Ranking antibody variants against a peptidase A2 domain protein

How does an antibody grip a surface where nonpolar side chains, exposed backbone and charges of both signs lie side by side? It must cover the greasy parts without leaving buried polar groups unpaired. That is the problem posed by this site, mostly loops and strands, on a Peptidase A2 domain-containing protein from Chloroflexota.

Target sequence: MNYAYLSDYAPPAPALQISLGYPAGVLSVGPVTAIVDTGADGTLIPRVLIEDVGAPFVDDVRIRSHWGEWRNAPVFAVDIGVGEMRLPGVEVVGDEWGQEIVLGRNVLNRLVLLLDGPHGLVRLLNSGLALPRGADSCQTDPHWF

Starting antibody Fv: VH: QVQLQESGPGLVKPSETLSLTCTVSGFSDPDFYIHWVRQAPGKGLEWLGVIRTLELTVYNTPFTSRLTISVDTSKNQFSLKLSSVTAADTAVYYCARLGLDAFDHWGQGTLVTVSS VL: EIVLTQSPDFQSVTPKEKVTITCRASQSVRPYLHWYQQKPDQSPKLLIKHASTLQSGIPSRFSGSGSGTDFTLTINSLEAEDAATYYCQQHQSNPLTFGQGTKLEIK

A model of the two together, with the target as the first chain:
Amino acid sequence: MNYAYLSDYAPPAPALQISLGYPAGVLSVGPVTAIVDTGADGTLIPRVLIEDVGAPFVDDVRIRSHWGEWRNAPVFAVDIGVGEMRLPGVEVVGDEWGQEIVLGRNVLNRLVLLLDGPHGLVRLLNSGLALPRGADSCQTDPHWF
Amino acid sequence: QVQLQESGPGLVKPSETLSLTCTVSGFSDPDFYIHWVRQAPGKGLEWLGVIRTLELTVYNTPFTSRLTISVDTSKNQFSLKLSSVTAADTAVYYCARLGLDAFDHWGQGTLVTVSS
Amino acid sequence: EIVLTQSPDFQSVTPKEKVTITCRASQSVRPYLHWYQQKPDQSPKLLIKHASTLQSGIPSRFSGSGSGTDFTLTINSLEAEDAATYYCQQHQSNPLTFGQGTKLEIK
């Protein structure tokens, strides 16, 4: 599955199309564009989309702005559809001010992506390895940004 | 390739508990949903519930008092237990994967007959 | 709970004919309606998702249409292998529900 980089950015940004839903429910929001950001620990979603999905509140987390301010941000559980995959119960930060979805490593580490910068394409490679169910990494204190 | 396989006893006595296992393989991500659906002979399909590999469960309302769906993540095995069975619980039982919004992979099904 | 009502319950059909099966929902399911084929002694097979999107590997003679509460599965130029029971299913809300089924037989 191929997705174009966003040329509205300078330089152009890699992006995917995703759908959002409440856990085990319908993916009722989307497709919407999400920025691929391997430098972000966690995923940021505009609060209006979280409300449209009806996603359950999980907890507050402390996040640090690039100006060093600490703030509480609400975390919600959403299902994310990307390509032919459904990612259950992804914890995401509800963003009160931004309009962009930022996919961080809590999503990107579950995908096999090729970033083809010369062609301005992101390739989602659905032929990823079947992983044995075992000692998975557990996120107890997500680091956002 | 996603594969699902149901197993369990073919015959269960009334008032006892039926117990089924779904063994799964081929998922590219270790965190996914498994659903249970049943079909009485000559009848339609009935959704029973869903489990996430991290043990979030949702049950269809008529079954909340009798149904337990669980997972053993070390074996990629999902279990269904339905207590206090009657002849009305005779059915083919399926496990299925929810893709984006639709059941795109089904097990072969296992018939459970409730009879004295 | 959203009730799905299919029509007809049963239809005897001639090969190469066009066949139409309907599904009516008791309330809006938007496009979150899916169609399955089930042959005797087999598990269901996904045909159509989101009312009109053909599943990969399904022949192009199958198509779906509709939105809201009224949906249609169409088989253009029926083949003998299409003899099966067809189910609609909604994922708009829990509990997930199926139509009662439409059985197609070949004359």

Numbering runs sequentially along each chain rather than by an antibody scheme. All structures and binding effects here are computed predictions, not laboratory measurements. Each step makes one or more swaps in the reference, the best design so far.

1. Heavy-chain F32, in CDR-H1, grazes target P88, while heavy-chain L56, in CDR-H2, has no lasting target contact. Would F32Y with L56Y disrupt binding? Result: No, predicted binding looks undisturbed. Heavy-chain Y32 still grazes P88, and heavy-chain Y56 rests on target P23 and A24. Hydrogen bonds elsewhere come and go with no apparent net benefit, and the start remains the reference.

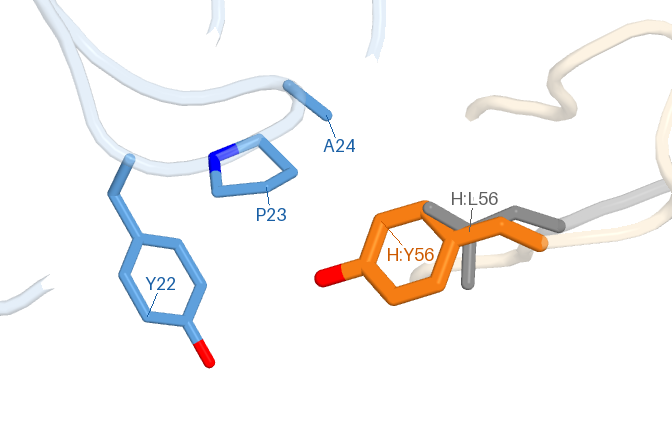
Heavy-chain L56Y is shown with the old side chain gray, the new one orange, and target Y22, P23 and A24 blue. In every panel, a dashed line is a polar contact in that particular model; only those that persist from model to model count as bonds in the text.

2. If we make only heavy-chain L56Y, replacing that disengaged leucine, do we lose affinity? Result: No, predicted affinity is kept. The tyrosine skims target Y22, P23 and A24, probably too lightly to matter, and the swap is not adopted.

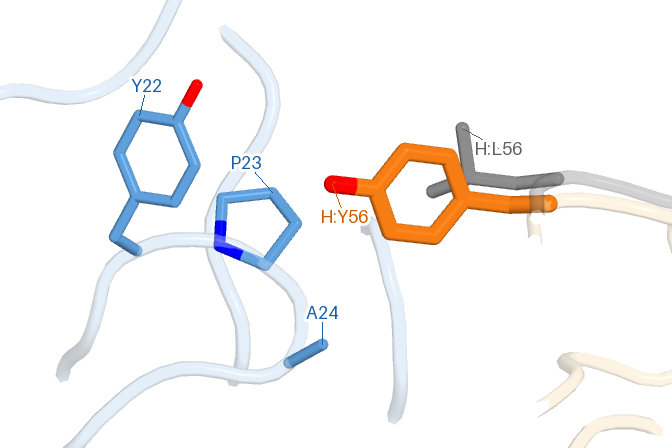
Heavy-chain L56Y is shown beside target Y22, P23 and A24.

3. Heavy-chain D31, in CDR-H1, lies against target P88 and forms a salt bridge with target R110. Rank D31F against the reference: which binds more strongly? Result: The reference, by a wide predicted margin, so it stays. The variant cannot be placed reliably on the target. A plausible cause is that phenylalanine adds bulk while removing the charge that pairs with arginine.

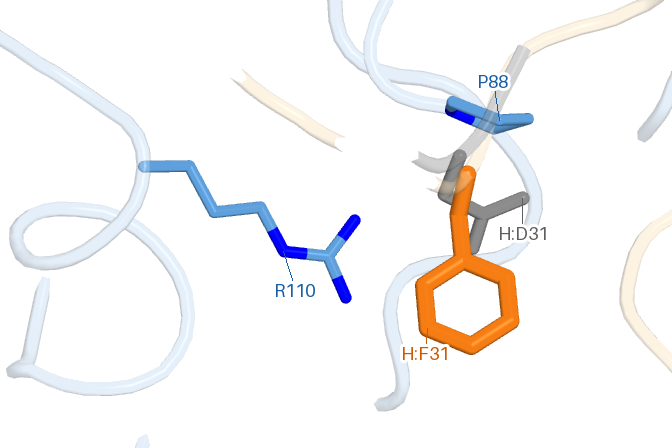
Heavy-chain D31F is shown with target P88 and R110.

4. Heavy-chain F32 only brushes target P88. Does F32Y alone impair binding? Result: No, modelled binding is left intact, and the reference is unchanged. Tyrosine brushes the same proline, and its hydroxyl appears to find no target partner.

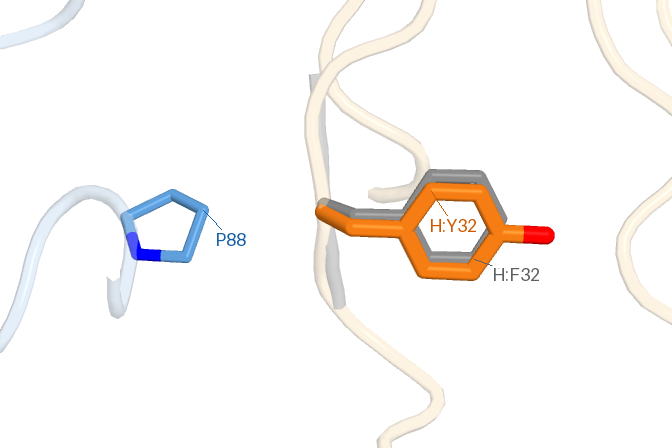
Heavy-chain F32Y is shown near target P88.

5. Now pair heavy-chain F32Y, at the edge of target P88, with heavy-chain F103L, at a CDR-H3 position that makes no sustained target contact. Is this variant a stronger or weaker binder? Result: Stronger, by prediction, and both swaps enter the reference. Neither residue gains a contact, and a few are lost elsewhere, so contacts do not explain the gain. Since F32Y alone changes little, F103L seems to matter, by itself or with its partner, perhaps through how the loop sits.

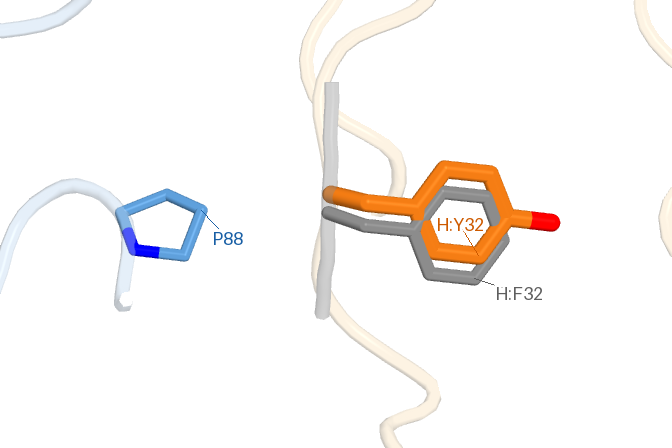
Heavy-chain F32Y is shown with target P88.

6. Heavy-chain R52, in CDR-H2, lies against target P88 and G89 and hydrogen-bonds to the proline's backbone. Which direction does binding move with R52Y? Result: Sharply downward in the prediction, so the reference holds. Tyrosine keeps the packing against P88 but loses the hydrogen bond and the G89 contact. Its rigid ring may fit poorly where a flexible arginine can adjust.

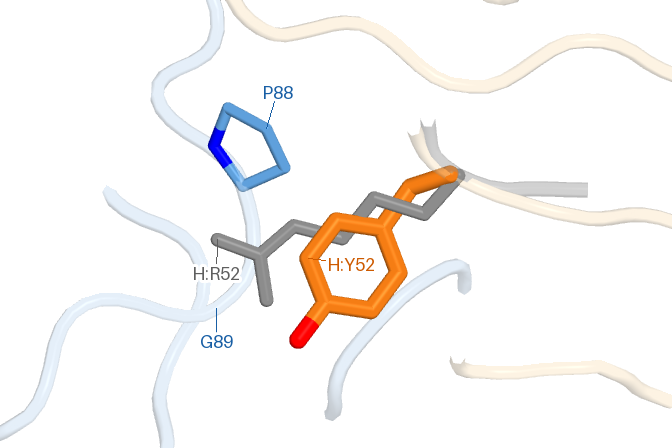
Heavy-chain R52Y is shown with target P88 and G89.

7. In this reference, heavy-chain D31 rests on target P88. Heavy-chain L100, in CDR-H3, nestles against target L27, G81 and E84, and its backbone hydrogen-bonds to target R86. Would D31W with L100Q disrupt binding? Result: Yes, predicted binding is severely disrupted, and neither swap is kept. No dependable bound structure emerges. Trading an acid for a large ring could be costly, as could putting a polar amide where leucine packs, but this step cannot separate them.

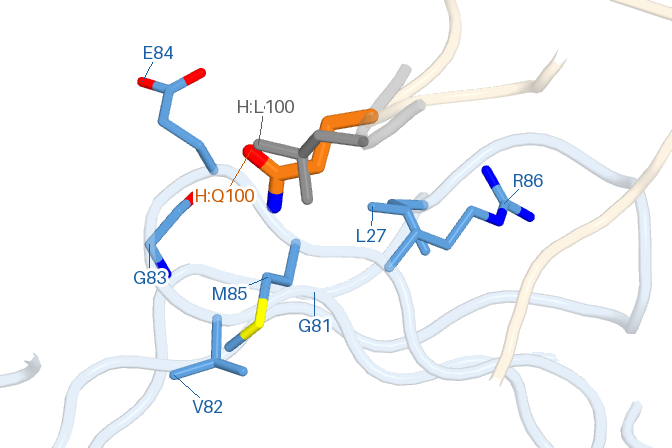
Heavy-chain L100Q is shown with target L27 and the stretch from G81 to R86.

8. Heavy-chain R52 contacts target P88 and G89, and heavy-chain L98, in CDR-H3, leans on target A24 and R86. If we make R52Y and L98Q, do we lose affinity? Result: Yes, computed affinity falls steeply, and the reference stands. The variant's placement is too uncertain to read contacts from. R52Y is already damaging alone, so the effect of L98Q is unknown.

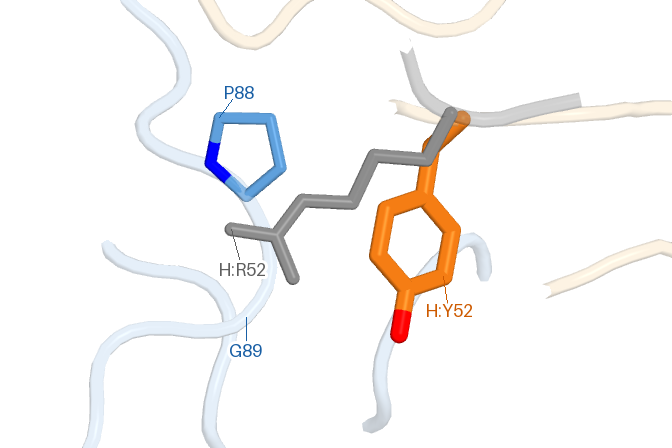
Heavy-chain R52Y is shown near target P88 and G89, with the variant laid onto the earlier design's pose.

9. Heavy-chain D31 meets target P88, and heavy-chain L98 meets target A24 and R86. Rank D31W with L98I against the reference: which binds more strongly? Result: The reference is predicted to bind far more strongly and is retained. The model settles on no trustworthy complex. Suspicion falls on another aromatic replacing the aspartate, although isoleucine's different branching could also disturb packing.

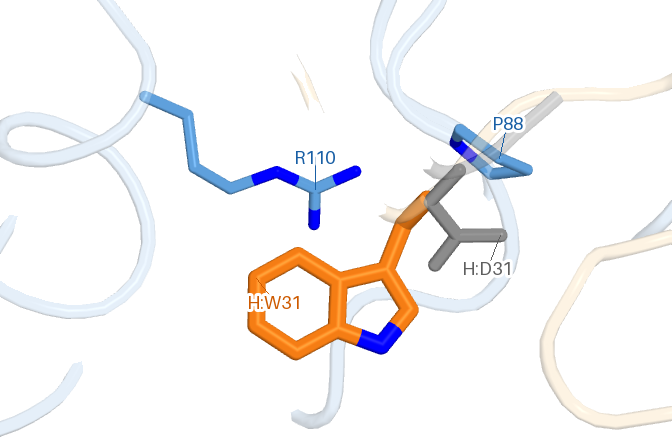
Heavy-chain D31W is shown with target P88 and R110.

10. Light-chain H91, in CDR-L3, hydrogen-bonds to the backbone of target A24 and lies against target G25, while heavy-chain L56 remains disengaged. Does light-chain H91A with heavy-chain L56Y impair binding? Result: No, it improves predicted binding, and both swaps carry forward. The alanine just reaches target V26, the tyrosine skims target Y22, P23 and A24, and heavy-chain S28 gains a backbone-to-backbone hydrogen bond with target G128. L56Y alone is neutral in the starting design, so removing histidine may relieve crowding, but H91A is never tested separately.

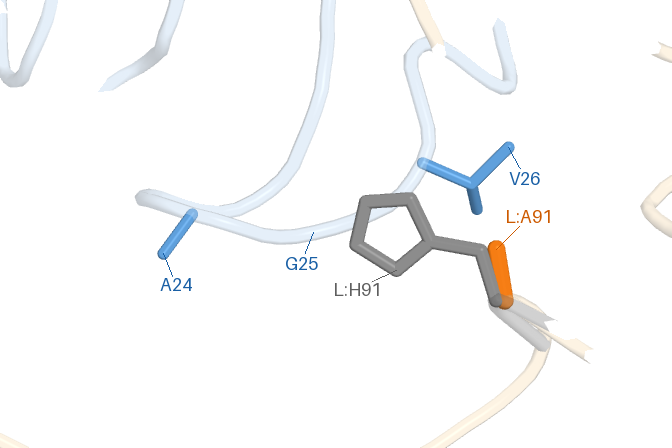
Light-chain H91A is shown with target A24, G25 and V26.

11. Heavy-chain Y33, in CDR-H1, sits against target A24, D79, R86 and P88, hydrogen-bonding to D79 and the A24 backbone. Heavy-chain R52 still engages target P88 and G89. Is the variant with Y33K and R52Y stronger or weaker than the reference? Result: Much weaker, by prediction, and it is set aside. Its bound arrangement is unresolved. Lysine is unlikely to reproduce the ring's packing, but R52Y could account for the loss too.

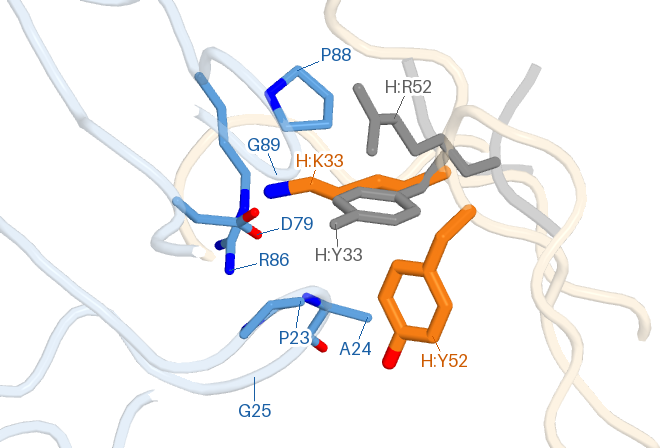
Heavy-chain Y33K and R52Y are laid onto the earlier design's pose, near target A24, D79, R86, P88 and G89.

12. Heavy-chain R52 has its hydrogen bond to the backbone of target P88 and its packing against P88 and G89. Which direction does binding move with R52S? Result: Upward in the prediction, making this the reference. Serine scarcely reaches P88, and heavy-chain S28 loses its contacts with target G128 and L129, so contacts do not account for the gain. With serine favored over arginine, and arginine over tyrosine, a small side chain may matter more here than the hydrogen bond.

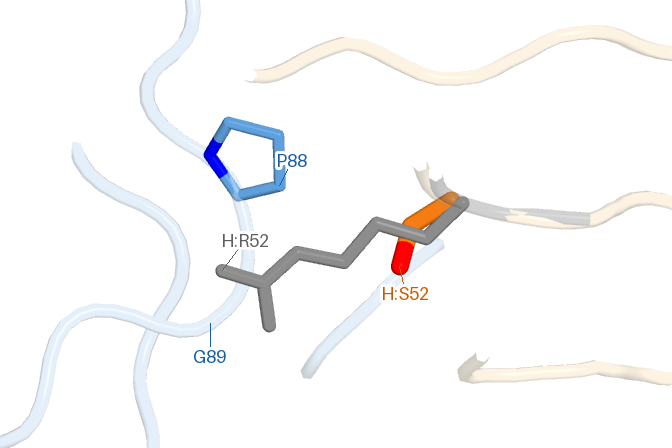
Heavy-chain R52S is shown with target P88 and G89.

13. Heavy-chain D29, in CDR-H1, now grazes target M85, and light-chain Y32, in CDR-L1, rests on target V26. Would heavy-chain D29F with light-chain Y32L disrupt binding? Result: Yes, modelled binding is badly disrupted, and both swaps are dropped. Yet phenylalanine presses against M85, leucine still meets V26, and light-chain N94 gains a hydrogen bond to the backbone of target A24. These contacts leave the loss unexplained, and neither swap can be singled out.

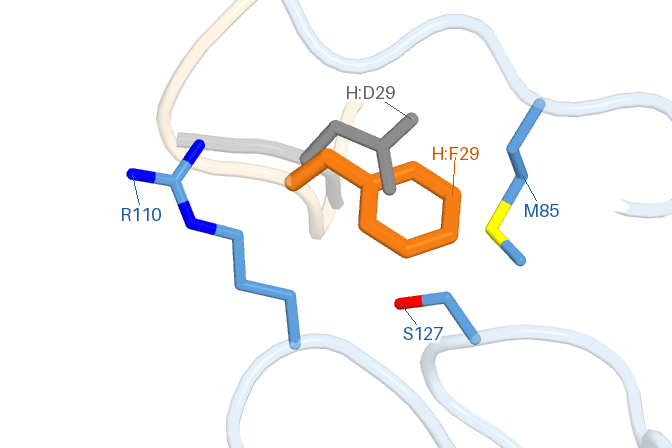
Heavy-chain D29F is shown with target M85, R110 and S127.

14. Here heavy-chain D31 touches target P88 and forms the salt bridge with target R110, while heavy-chain V58, in CDR-H2, has no regular target partner. If we make D31Y and V58Q, do we lose affinity? Result: Yes, expected affinity falls greatly, so the reference stays. Tyrosine lies against P88 and R110 without the charge pairing, glutamine remains unengaged, and heavy-chain Y33 loses its packing with target R86. The lost aspartate is the likelier cause, given step 3, though V58Q may contribute.

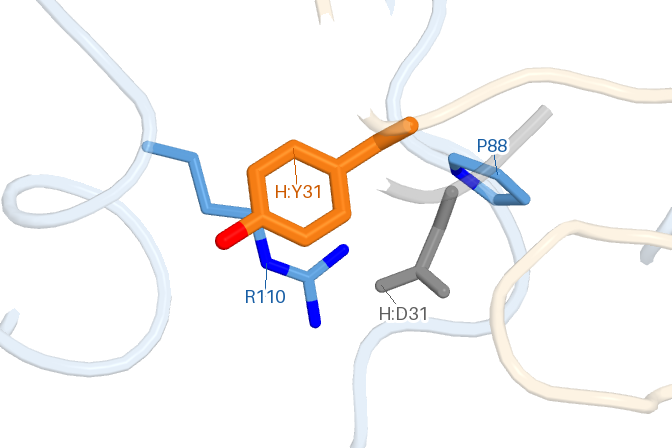
Heavy-chain D31Y is shown with target P88 and R110.

15. Heavy-chain Y32 lightly touches target P88, as light-chain A91 does target V26. Rank heavy-chain Y32R with light-chain A91G against the reference: which binds more strongly? Result: The reference does, by prediction, and keeps its place. Both light touches persist, heavy-chain L54 gains packing with target G89, and heavy-chain D101 gains a salt bridge with target R86. The contacts do not explain the decline; losing a ring or introducing glycine might loosen the antibody's loops.

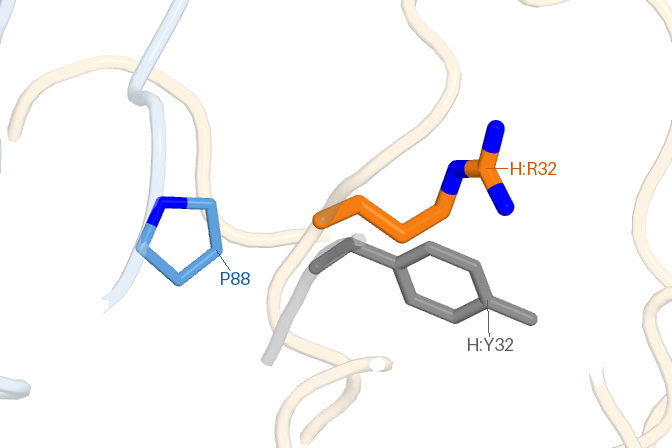
Heavy-chain Y32R is shown near target P88.

16. Heavy-chain Y33 spans target A24, D79, R86 and P88, with hydrogen bonds to the first two. Does Y33I impair binding? Result: Yes, predicted binding is heavily impaired, and the tyrosine stays. Isoleucine still meets A24, R86 and P88, but loses D79 and both hydrogen bonds. The antibody shifts, gaining some packing elsewhere while parting heavy-chain D31's salt bridge to target R110 and light-chain Y32's contact with target V26. Nonpolar packing alone seems insufficient here.

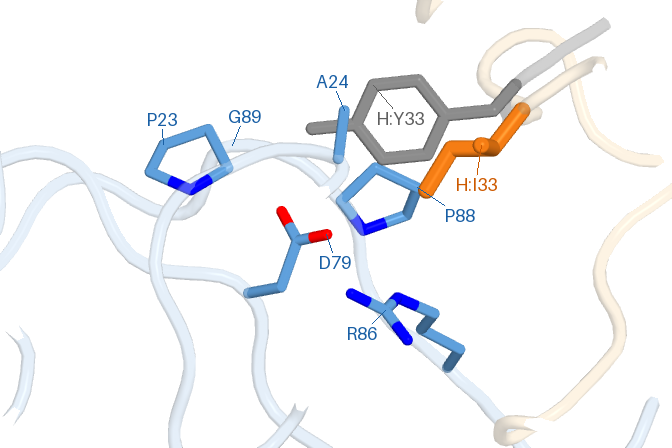
Heavy-chain Y33I is shown with target A24, D79, R86 and P88.

17. Heavy-chain Y33F keeps the ring that meets target A24, D79, R86 and P88, but removes its hydroxyl. Is this variant a stronger or weaker binder? Result: Far weaker, by prediction, leaving the reference unchanged. No credible placement emerges. Since only the hydroxyl differs, its hydrogen bonding to target D79 and the A24 backbone probably anchors the interface.

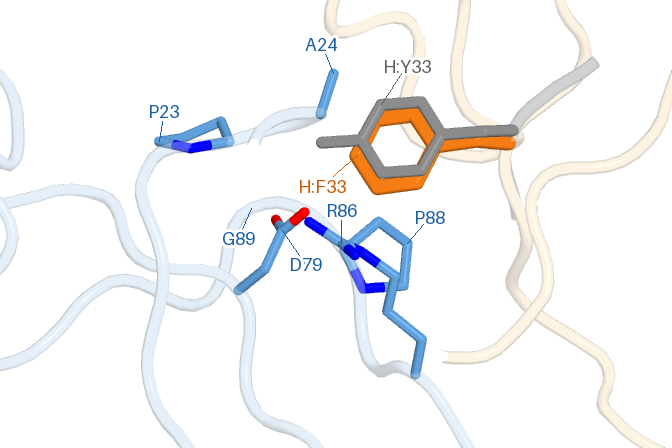
Heavy-chain Y33F is shown with target A24, D79, R86 and P88.

The best design overall is the one from step 12, carrying heavy-chain F32Y, R52S, L56Y and F103L with light-chain H91A. It is predicted to bind far better than the start, and its interface is modelled with confidence.

Final sequence: VH: QVQLQESGPGLVKPSETLSLTCTVSGFSDPDYYIHWVRQAPGKGLEWLGVISTLEYTVYNTPFTSRLTISVDTSKNQFSLKLSSVTAADTAVYYCARLGLDALDHWGQGTLVTVSS VL: EIVLTQSPDFQSVTPKEKVTITCRASQSVRPYLHWYQQKPDQSPKLLIKHASTLQSGIPSRFSGSGSGTDFTLTINSLEAEDAATYYCQQAQSNPLTFGQGTKLEIK

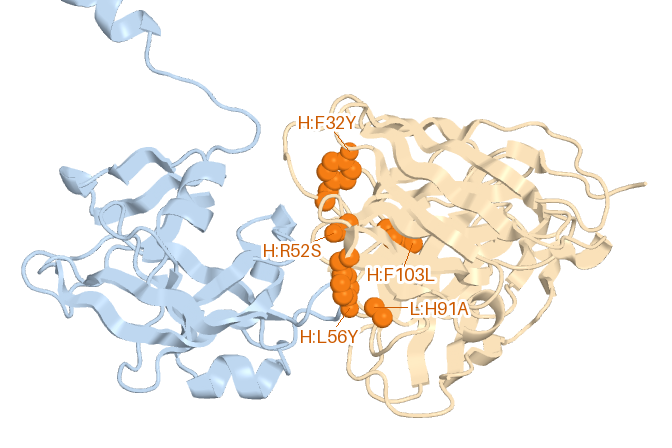
The whole final complex is shown with the target pale blue, the binder pale orange, and side chains that differ from the start as orange spheres.

So what does this target want? The predictions favor tyrosine at heavy-chain 33, combining ring packing with hydrogen bonds to target A24 and D79, and aspartate at heavy-chain 31, facing target R110. Heavy-chain L98 and L100 supply nonpolar packing around target R86 and L27, light-chain Y32 covers target V26, and heavy-chain Y56 rests on target P23 and A24, although no single swap establishes a benefit for these four.

The predictions also favor a small serine at heavy-chain 52 and, within the pairs tried, alanine at light-chain 91 and leucine at heavy-chain 103. They disfavor aromatics at heavy-chain 31, tyrosine at heavy-chain 52, and loss of the hydroxyl at heavy-chain 33.